Fitting a minibinder to an acidic patch on a CdiI immunity protein

How does a small protein grip a surface where negative charges sit right beside greasy side chains? That is the problem posed by this site on a CdiI immunity protein domain-containing protein from Pseudomonadota. A loop and its adjoining strand mix aspartates and glutamates with methionine and phenylalanine, so a binder has to cover the nonpolar groups without leaving the acids short of water or partners.

The target sequence is: MRMQESLVSMDEGAAQLRLSGPLSEWLFSSKFWSDFNAKHGTMFDQFEEDEADVTVVNAVVEALDGRIRALRELDACNVEFVYRWASEHEPLTTSVPRELLLSELARFRDFLVDAVAKNRCVTFSL

The starting binder, with 64 residues and three helices, is: VGYYRRLNKSRPGREFLDRLKREIDALKAELIAQGLRDADEFRRIVAAFRARQIAEFEARMAAQ

Every structure and outcome here is a computational prediction, and none has been tested in the lab. Mutations always refer to the binder, and each trial is made on, and compared with, the running best, which is initially the starting design.

Trial 1 is R5N/I24T/R43E, and predicted binding worsens sharply. In the starting binder, R5 in the first helix rests on target G41 and T42, I24 in the second grazes target E48, and R43 in the third lies against target F47 while hydrogen bonding to the backbone of target E5 and L126. The variant cannot be placed reliably. Adding an acid near this acidic surface is a plausible problem, but the three effects cannot be separated.

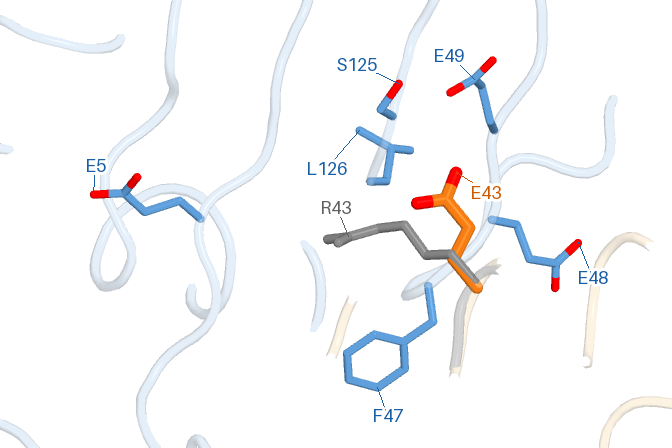
R43E overlaid on the earlier pose, with the old side chain gray, the new one orange and target residues, including E5, F47 and L126, blue. Here and below, any dashes link polar atoms that lie close in one sampled model; the description keeps to bonds found in a majority of the models.

In trial 2, modelling F42R suggests far poorer binding to the target. Binder F42, in the third helix, sits against target M1 and F47. With arginine there, no dependable pose emerges, probably because a charged group is a poor match for two nonpolar neighbours.

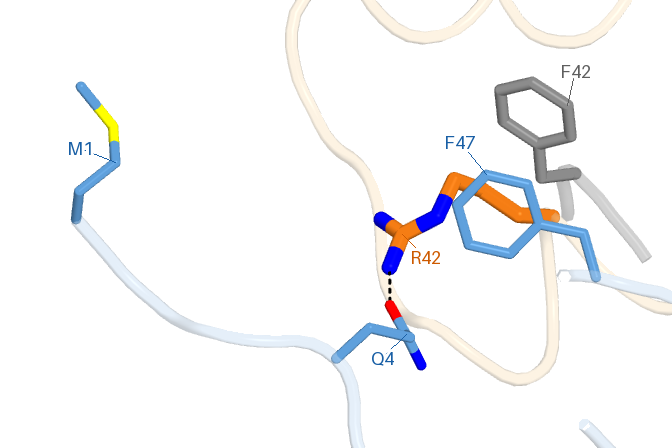
F42R beside target M1, Q4 and F47.

With R5Q/R43A/V46A in place for trial 3, predicted binding is much weaker than for the running best. Both arginines go, along with binder V46, which leans on target E48 from the third helix, and the complex becomes too uncertain to read. Alanine can reproduce neither the reach nor the side-chain hydrogen bonds of binder R43, though any of the three mutations could contribute.

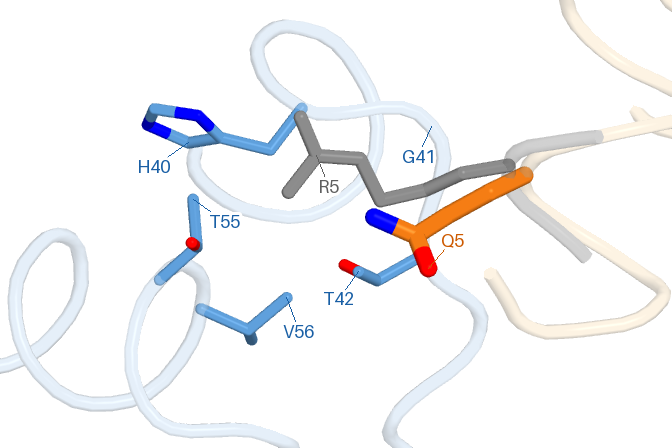
R5Q near target H40, G41, T42 and V56.

Introduced into the binder in trial 4, F42I gives a greatly improved predicted affinity. Isoleucine keeps the contact with target F47 and gives up the one with target M1, while binder K28 now also meets F47. A compact, branched side chain may let the binder settle better around that ring while keeping the spot nonpolar, as arginine does not. F42I is carried forward.

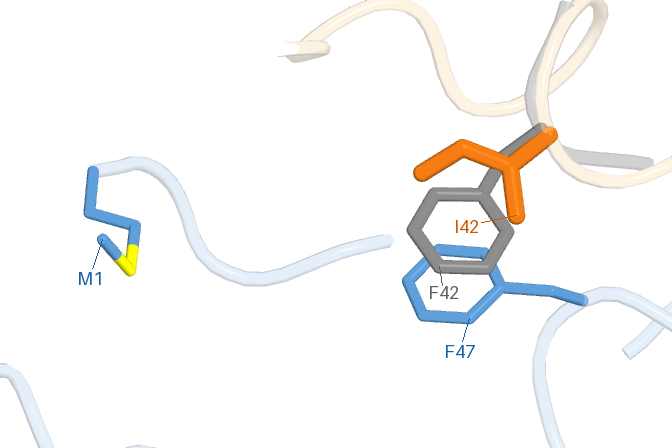
F42I with target M1 and F47.

Under R37V/A39Y/R43P, trial 5, the computed affinity moves steeply downward. Binder position 37, in a loop, loses its faint touch on target M1. In the third helix, the new Y39 keeps the alanine's contact with target F47 and reaches target R2 and R84, hydrogen bonding to the latter. Binder P43 still meets F47 but loses the bond to the backbone of target L126. Proline may also strain the helix, although it is not tested alone.

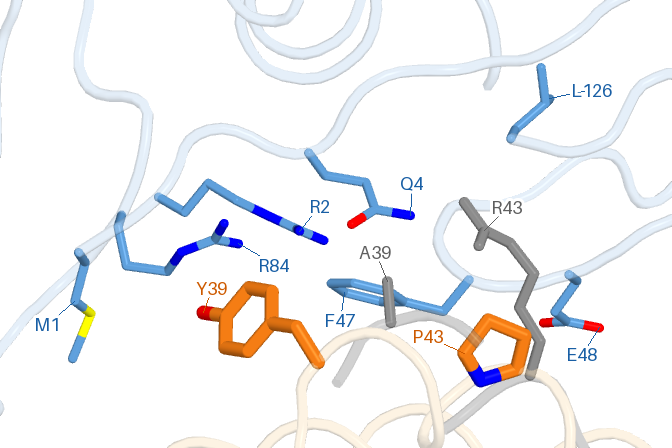
A39Y and R43P among target R2, F47, R84 and L126.

Trial 6 is R43W alone, and the running best is predicted to remain by far the better binder. Tryptophan spreads across target F47, E48 and E49 but drops the hydrogen bond to the backbone of target L126. The position seems to need arginine's positive, hydrogen-donating tip more than a broad ring, which would also fit the variants carrying glutamate, alanine or proline here.

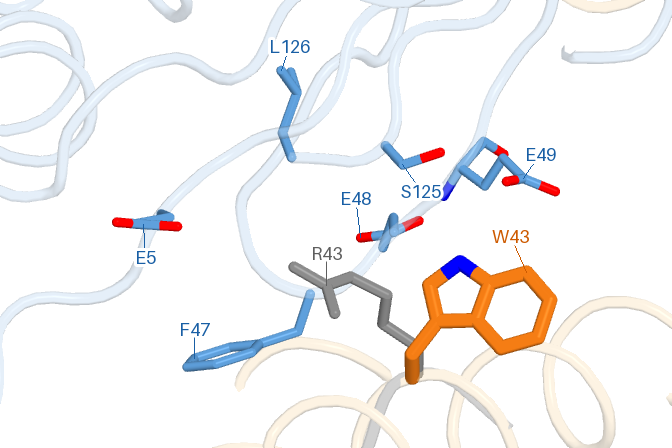
R43W near target F47, E48, E49 and L126.

Modelled binding with K28R/I42V/R50I, trial 7, worsens greatly. Binder K28, in the second helix, normally forms salt bridges with target D45 and E48 and hydrogen bonds to the backbone of target Q46. Binder R50, in the third, also pairs with E48, and binder I42 covers target F47. The variant has no trustworthy pose. It reshapes one positive group, removes another and trims a nonpolar side chain, and any of these might be costly.

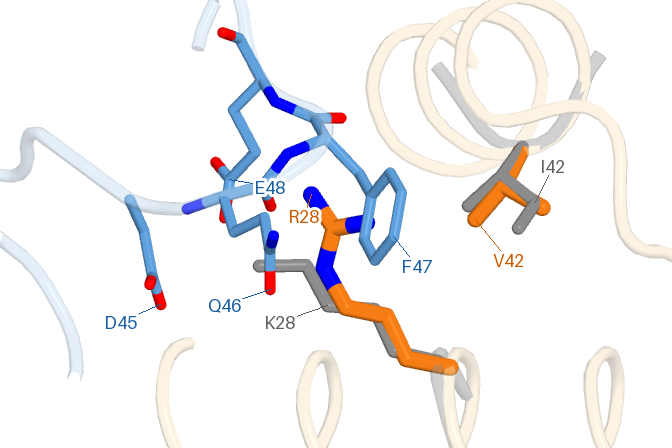
K28R and I42V overlaid on the earlier pose, with target D45, Q46, F47 and E48.

In trial 8, the prediction for D25N points to poorer binding. Binder D25, in the second helix, lies close to target D45, so removing its charge should in principle ease a repulsion. Yet the asparagine only brushes D45, and binder R5 and N8 both lose their hold on target G41. The local contact does not explain the result.

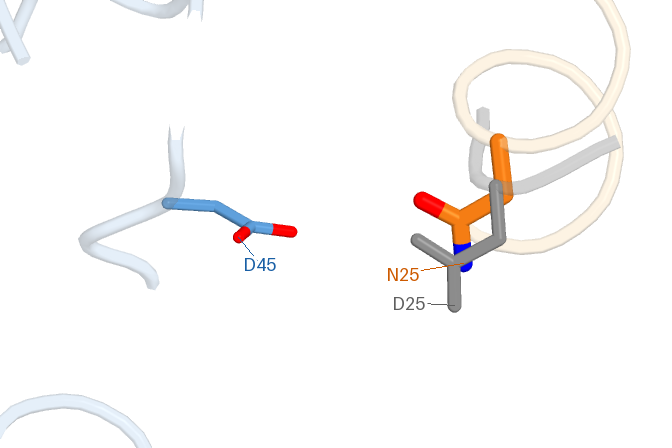
D25N opposite target D45.

With K21M in place for trial 9, binding is expected to be much weaker than for the running best. This second-helix lysine forms a salt bridge with target D45, whereas methionine settles against target M43. Binder V1 also loses contacts with target F44, D50 and E51. A nonpolar contact appears to be a poor trade for the charge pair.

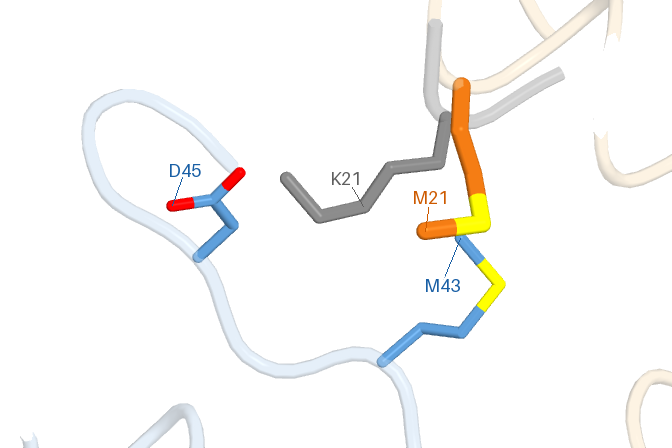
K21M with target M43 and D45.

Trial 10 introduces N8T, and the predicted affinity is compromised. From the first helix, binder N8 hydrogen bonds to the backbone of target G41, while threonine makes no lasting contact, probably because its polar group falls short. Binder R43 and R50 gain contacts elsewhere, but binder V1 slips from target F44 and D50.

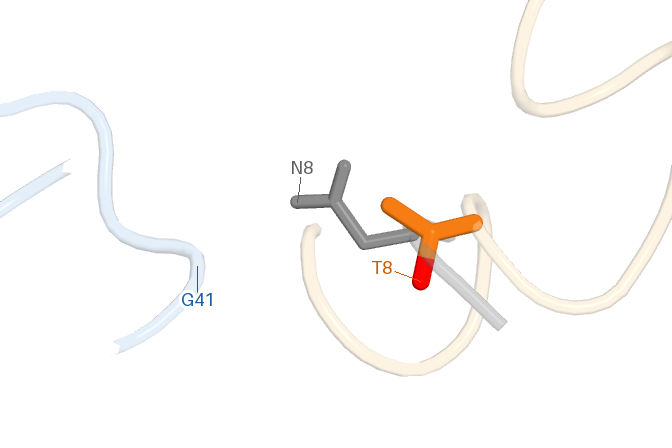
N8T next to target G41.

Under I24L, trial 11, the computed affinity moves upward. Both side chains only skim target E48, so the contacts offer no explanation. Leucine generally suits helices better than isoleucine and may steady the second helix, which carries binder K21 and K28. I24L joins F42I in the running best.

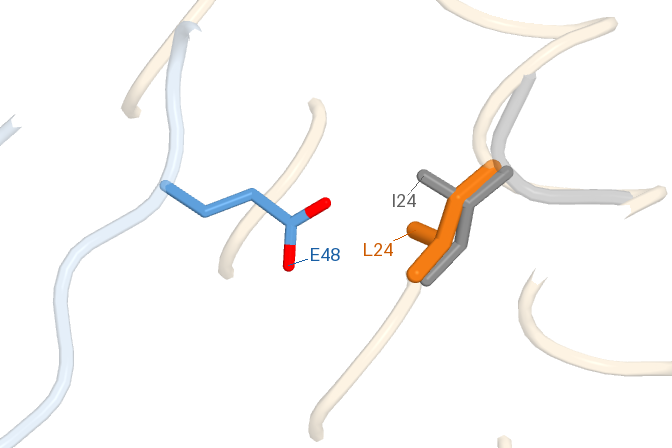
I24L beside target E48.

Trial 12 makes K28L, and the running best is expected to stay the better binder. Leucine keeps the contact with target F47 but cannot form the salt bridges to target D45 and E48 or the hydrogen bond to target Q46. It apparently stands in for lysine's hydrocarbon stem while leaving the work of the charged tip undone.

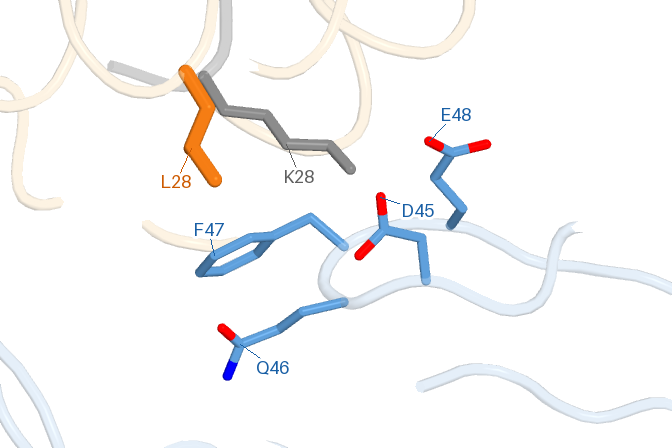
K28L facing target D45, Q46, F47 and E48.

Predicted binding with R50E, trial 13, worsens severely. The salt bridge to target E48 disappears, and the new glutamate sits near both E48 and D50 of the target. Turning an attraction into a repulsion is the likely cause.

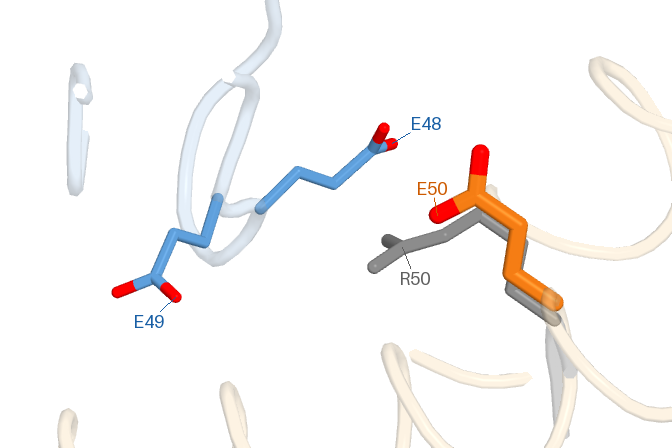
R50E alongside target E48 and E49.

In trial 14, modelling K28H suggests much poorer binding, and no reliable arrangement of the complex is found. Histidine is shorter and stiffer than lysine and mostly uncharged at neutral pH, so it is unlikely to bridge target D45 and E48. Its polar ring may also suit target F47 less well than leucine does.

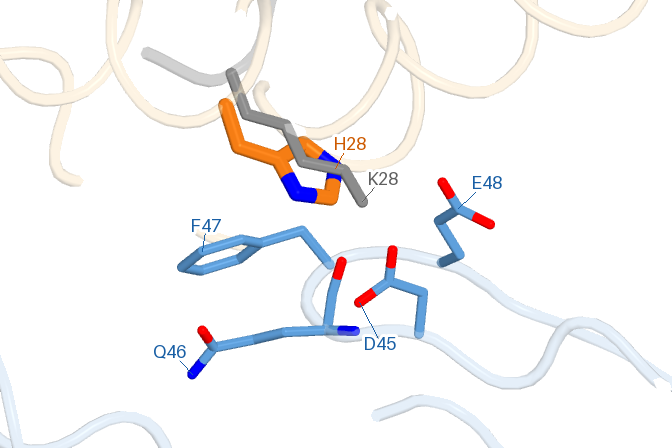
K28H with target D45, Q46, F47 and E48.

With K21S/L24Y/R37L in place for trial 15, computed binding is far weaker than for the running best. Beforehand, binder K21 pairs with target D45, L24 lightly touches target E48, and R37 rests on target M1. The variant's pose is too doubtful to supply new contacts. Losing the lysine fits the result for K21M, but the bulky tyrosine and the loop mutation may matter too.

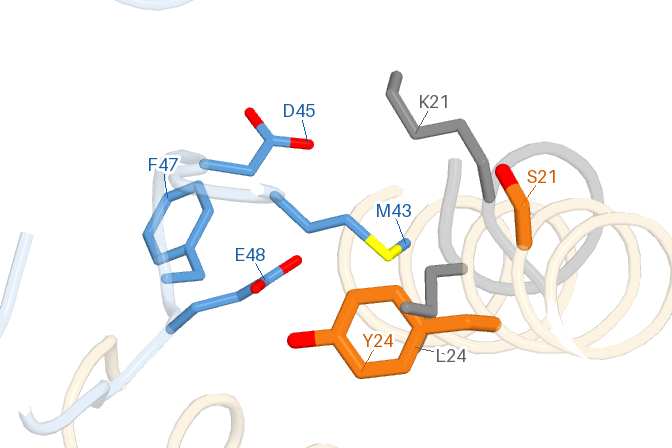
L24Y and K21S near target M43, D45, F47 and E48.

Introduced together in trial 16, V1Q/R5I/A39G give an improved predicted affinity. At the binder's N-terminus, glutamine keeps valine's contacts with target T42, F44 and D50 and its backbone hydrogen bonds to target D50 and E51. It lets go of target A52 and V56, but its amide adds hydrogen bonds to D50 and to the backbone of target M43. Binder I5 retains only target T42, shedding the arginine's contacts with target H40, G41 and V56, and binder G39 now scarcely reaches target Q4 and F47. The new hydrogen bonds are an appealing explanation, but no variant isolates them. All three mutations are carried forward.

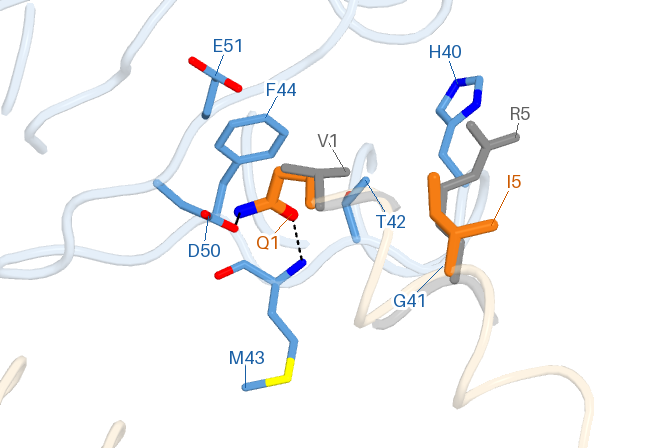
V1Q and R5I with target residues including T42, M43, F44, D50 and E51.

Under L36V, trial 17, the predicted affinity hardly moves. Either side chain at this loop position makes only glancing contact with target M1, which may be why the swap is tolerated. Binder I42 picks up a contact with M1 to no clear benefit, and the running best keeps its leucine.

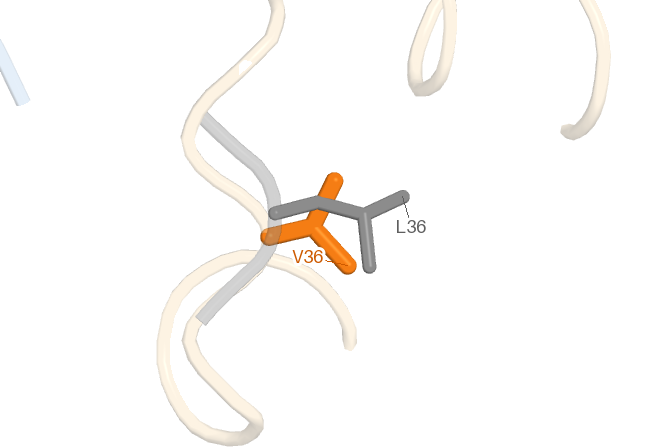
L36V, with no target residue close enough to be drawn.

Trial 18 combines Q1F/I32W/R43Y, and the running best is predicted to bind far better than this variant. Binder F1 touches only target E51, losing the glutamine's hydrogen bonds. In the second helix, position 32 leaves target M1 for target R84 and W85. Binder Y43 contacts target F47, E48 and S125, and exchanges the bonds to target E5 and L126 for one to target E49. The whole pose shifts, and binder N8 loses target G41. Together, the three rings seem to displace the binder from its polar anchors.

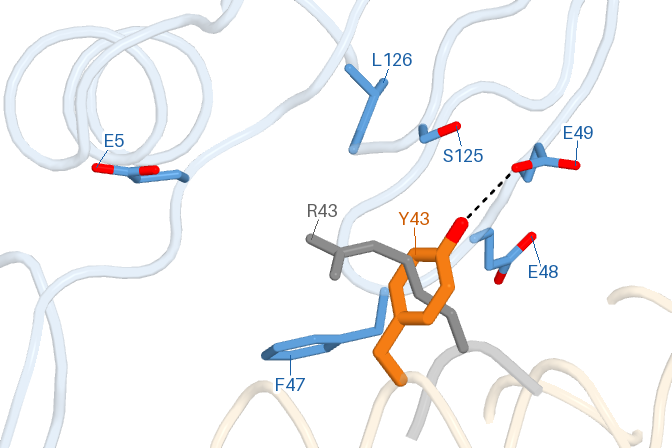
R43Y among target F47, E48, E49, S125 and L126.

Predicted binding with R50K, trial 19, holds about level. Lysine keeps the salt bridge to target E48 and adds one to target D50, but loses the hydrogen bond to the backbone of target E49. Meanwhile, target D50 trades its hydrogen bonds with binder Q1 for one with binder Y4. Set beside R50E, this suggests that positive charge matters more here than exact shape. The arginine stays.

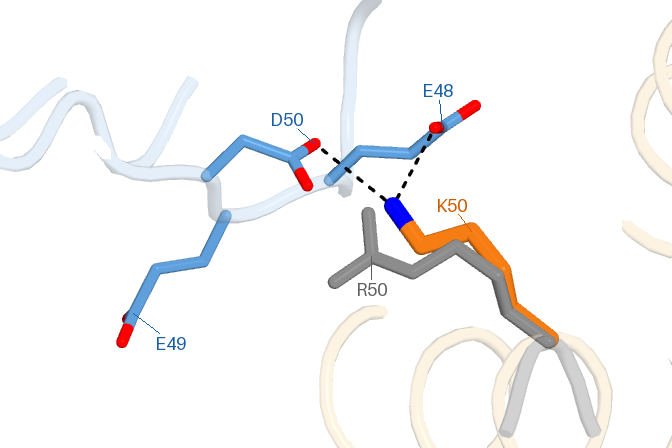
R50K beside target E48, E49 and D50.

The best design overall is that of trial 16, which differs from the start by V1Q/R5I/I24L/A39G/F42I. It is predicted to bind far better than the starting design, and its interface is modelled with confidence.

Its sequence is: QGYYIRLNKSRPGREFLDRLKRELDALKAELIAQGLRDGDEIRRIVAAFRARQIAEFEARMAAQ

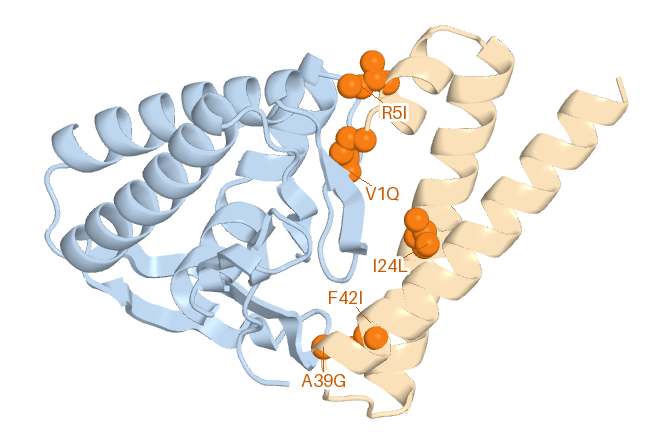
The whole final complex, with the target pale blue, the binder pale orange and the side chains that differ from the start as orange spheres.

For this target, the predictions favor a binder that meets the acids with long, positive side chains. That means lysine at binder position 21 for target D45, lysine at 28 between target D45 and E48, and arginine or lysine at 50 for E48. They also favor arginine at 43, where it can lie along target F47 and hydrogen bond to the target backbone. Next to it, isoleucine at 42 suits F47 much better than phenylalanine or arginine.

Elsewhere, the favored design covers target M43 with binder Y4, L17 and K21, reaches the backbone of target G41 with asparagine at 8, and has leucine at 24. Glutamine at 1 supplies a cluster of hydrogen bonds, though its advantage is seen only alongside binder I5 and G39. The predictions argue against removing or reversing the key positive charges, putting a charge at 42, or trading the hydrogen-bonding arginine at 43 for aromatic bulk. They also prefer binder D25 to asparagine despite the target acid nearby, so even an apparent repulsion deserves a test before it is designed away.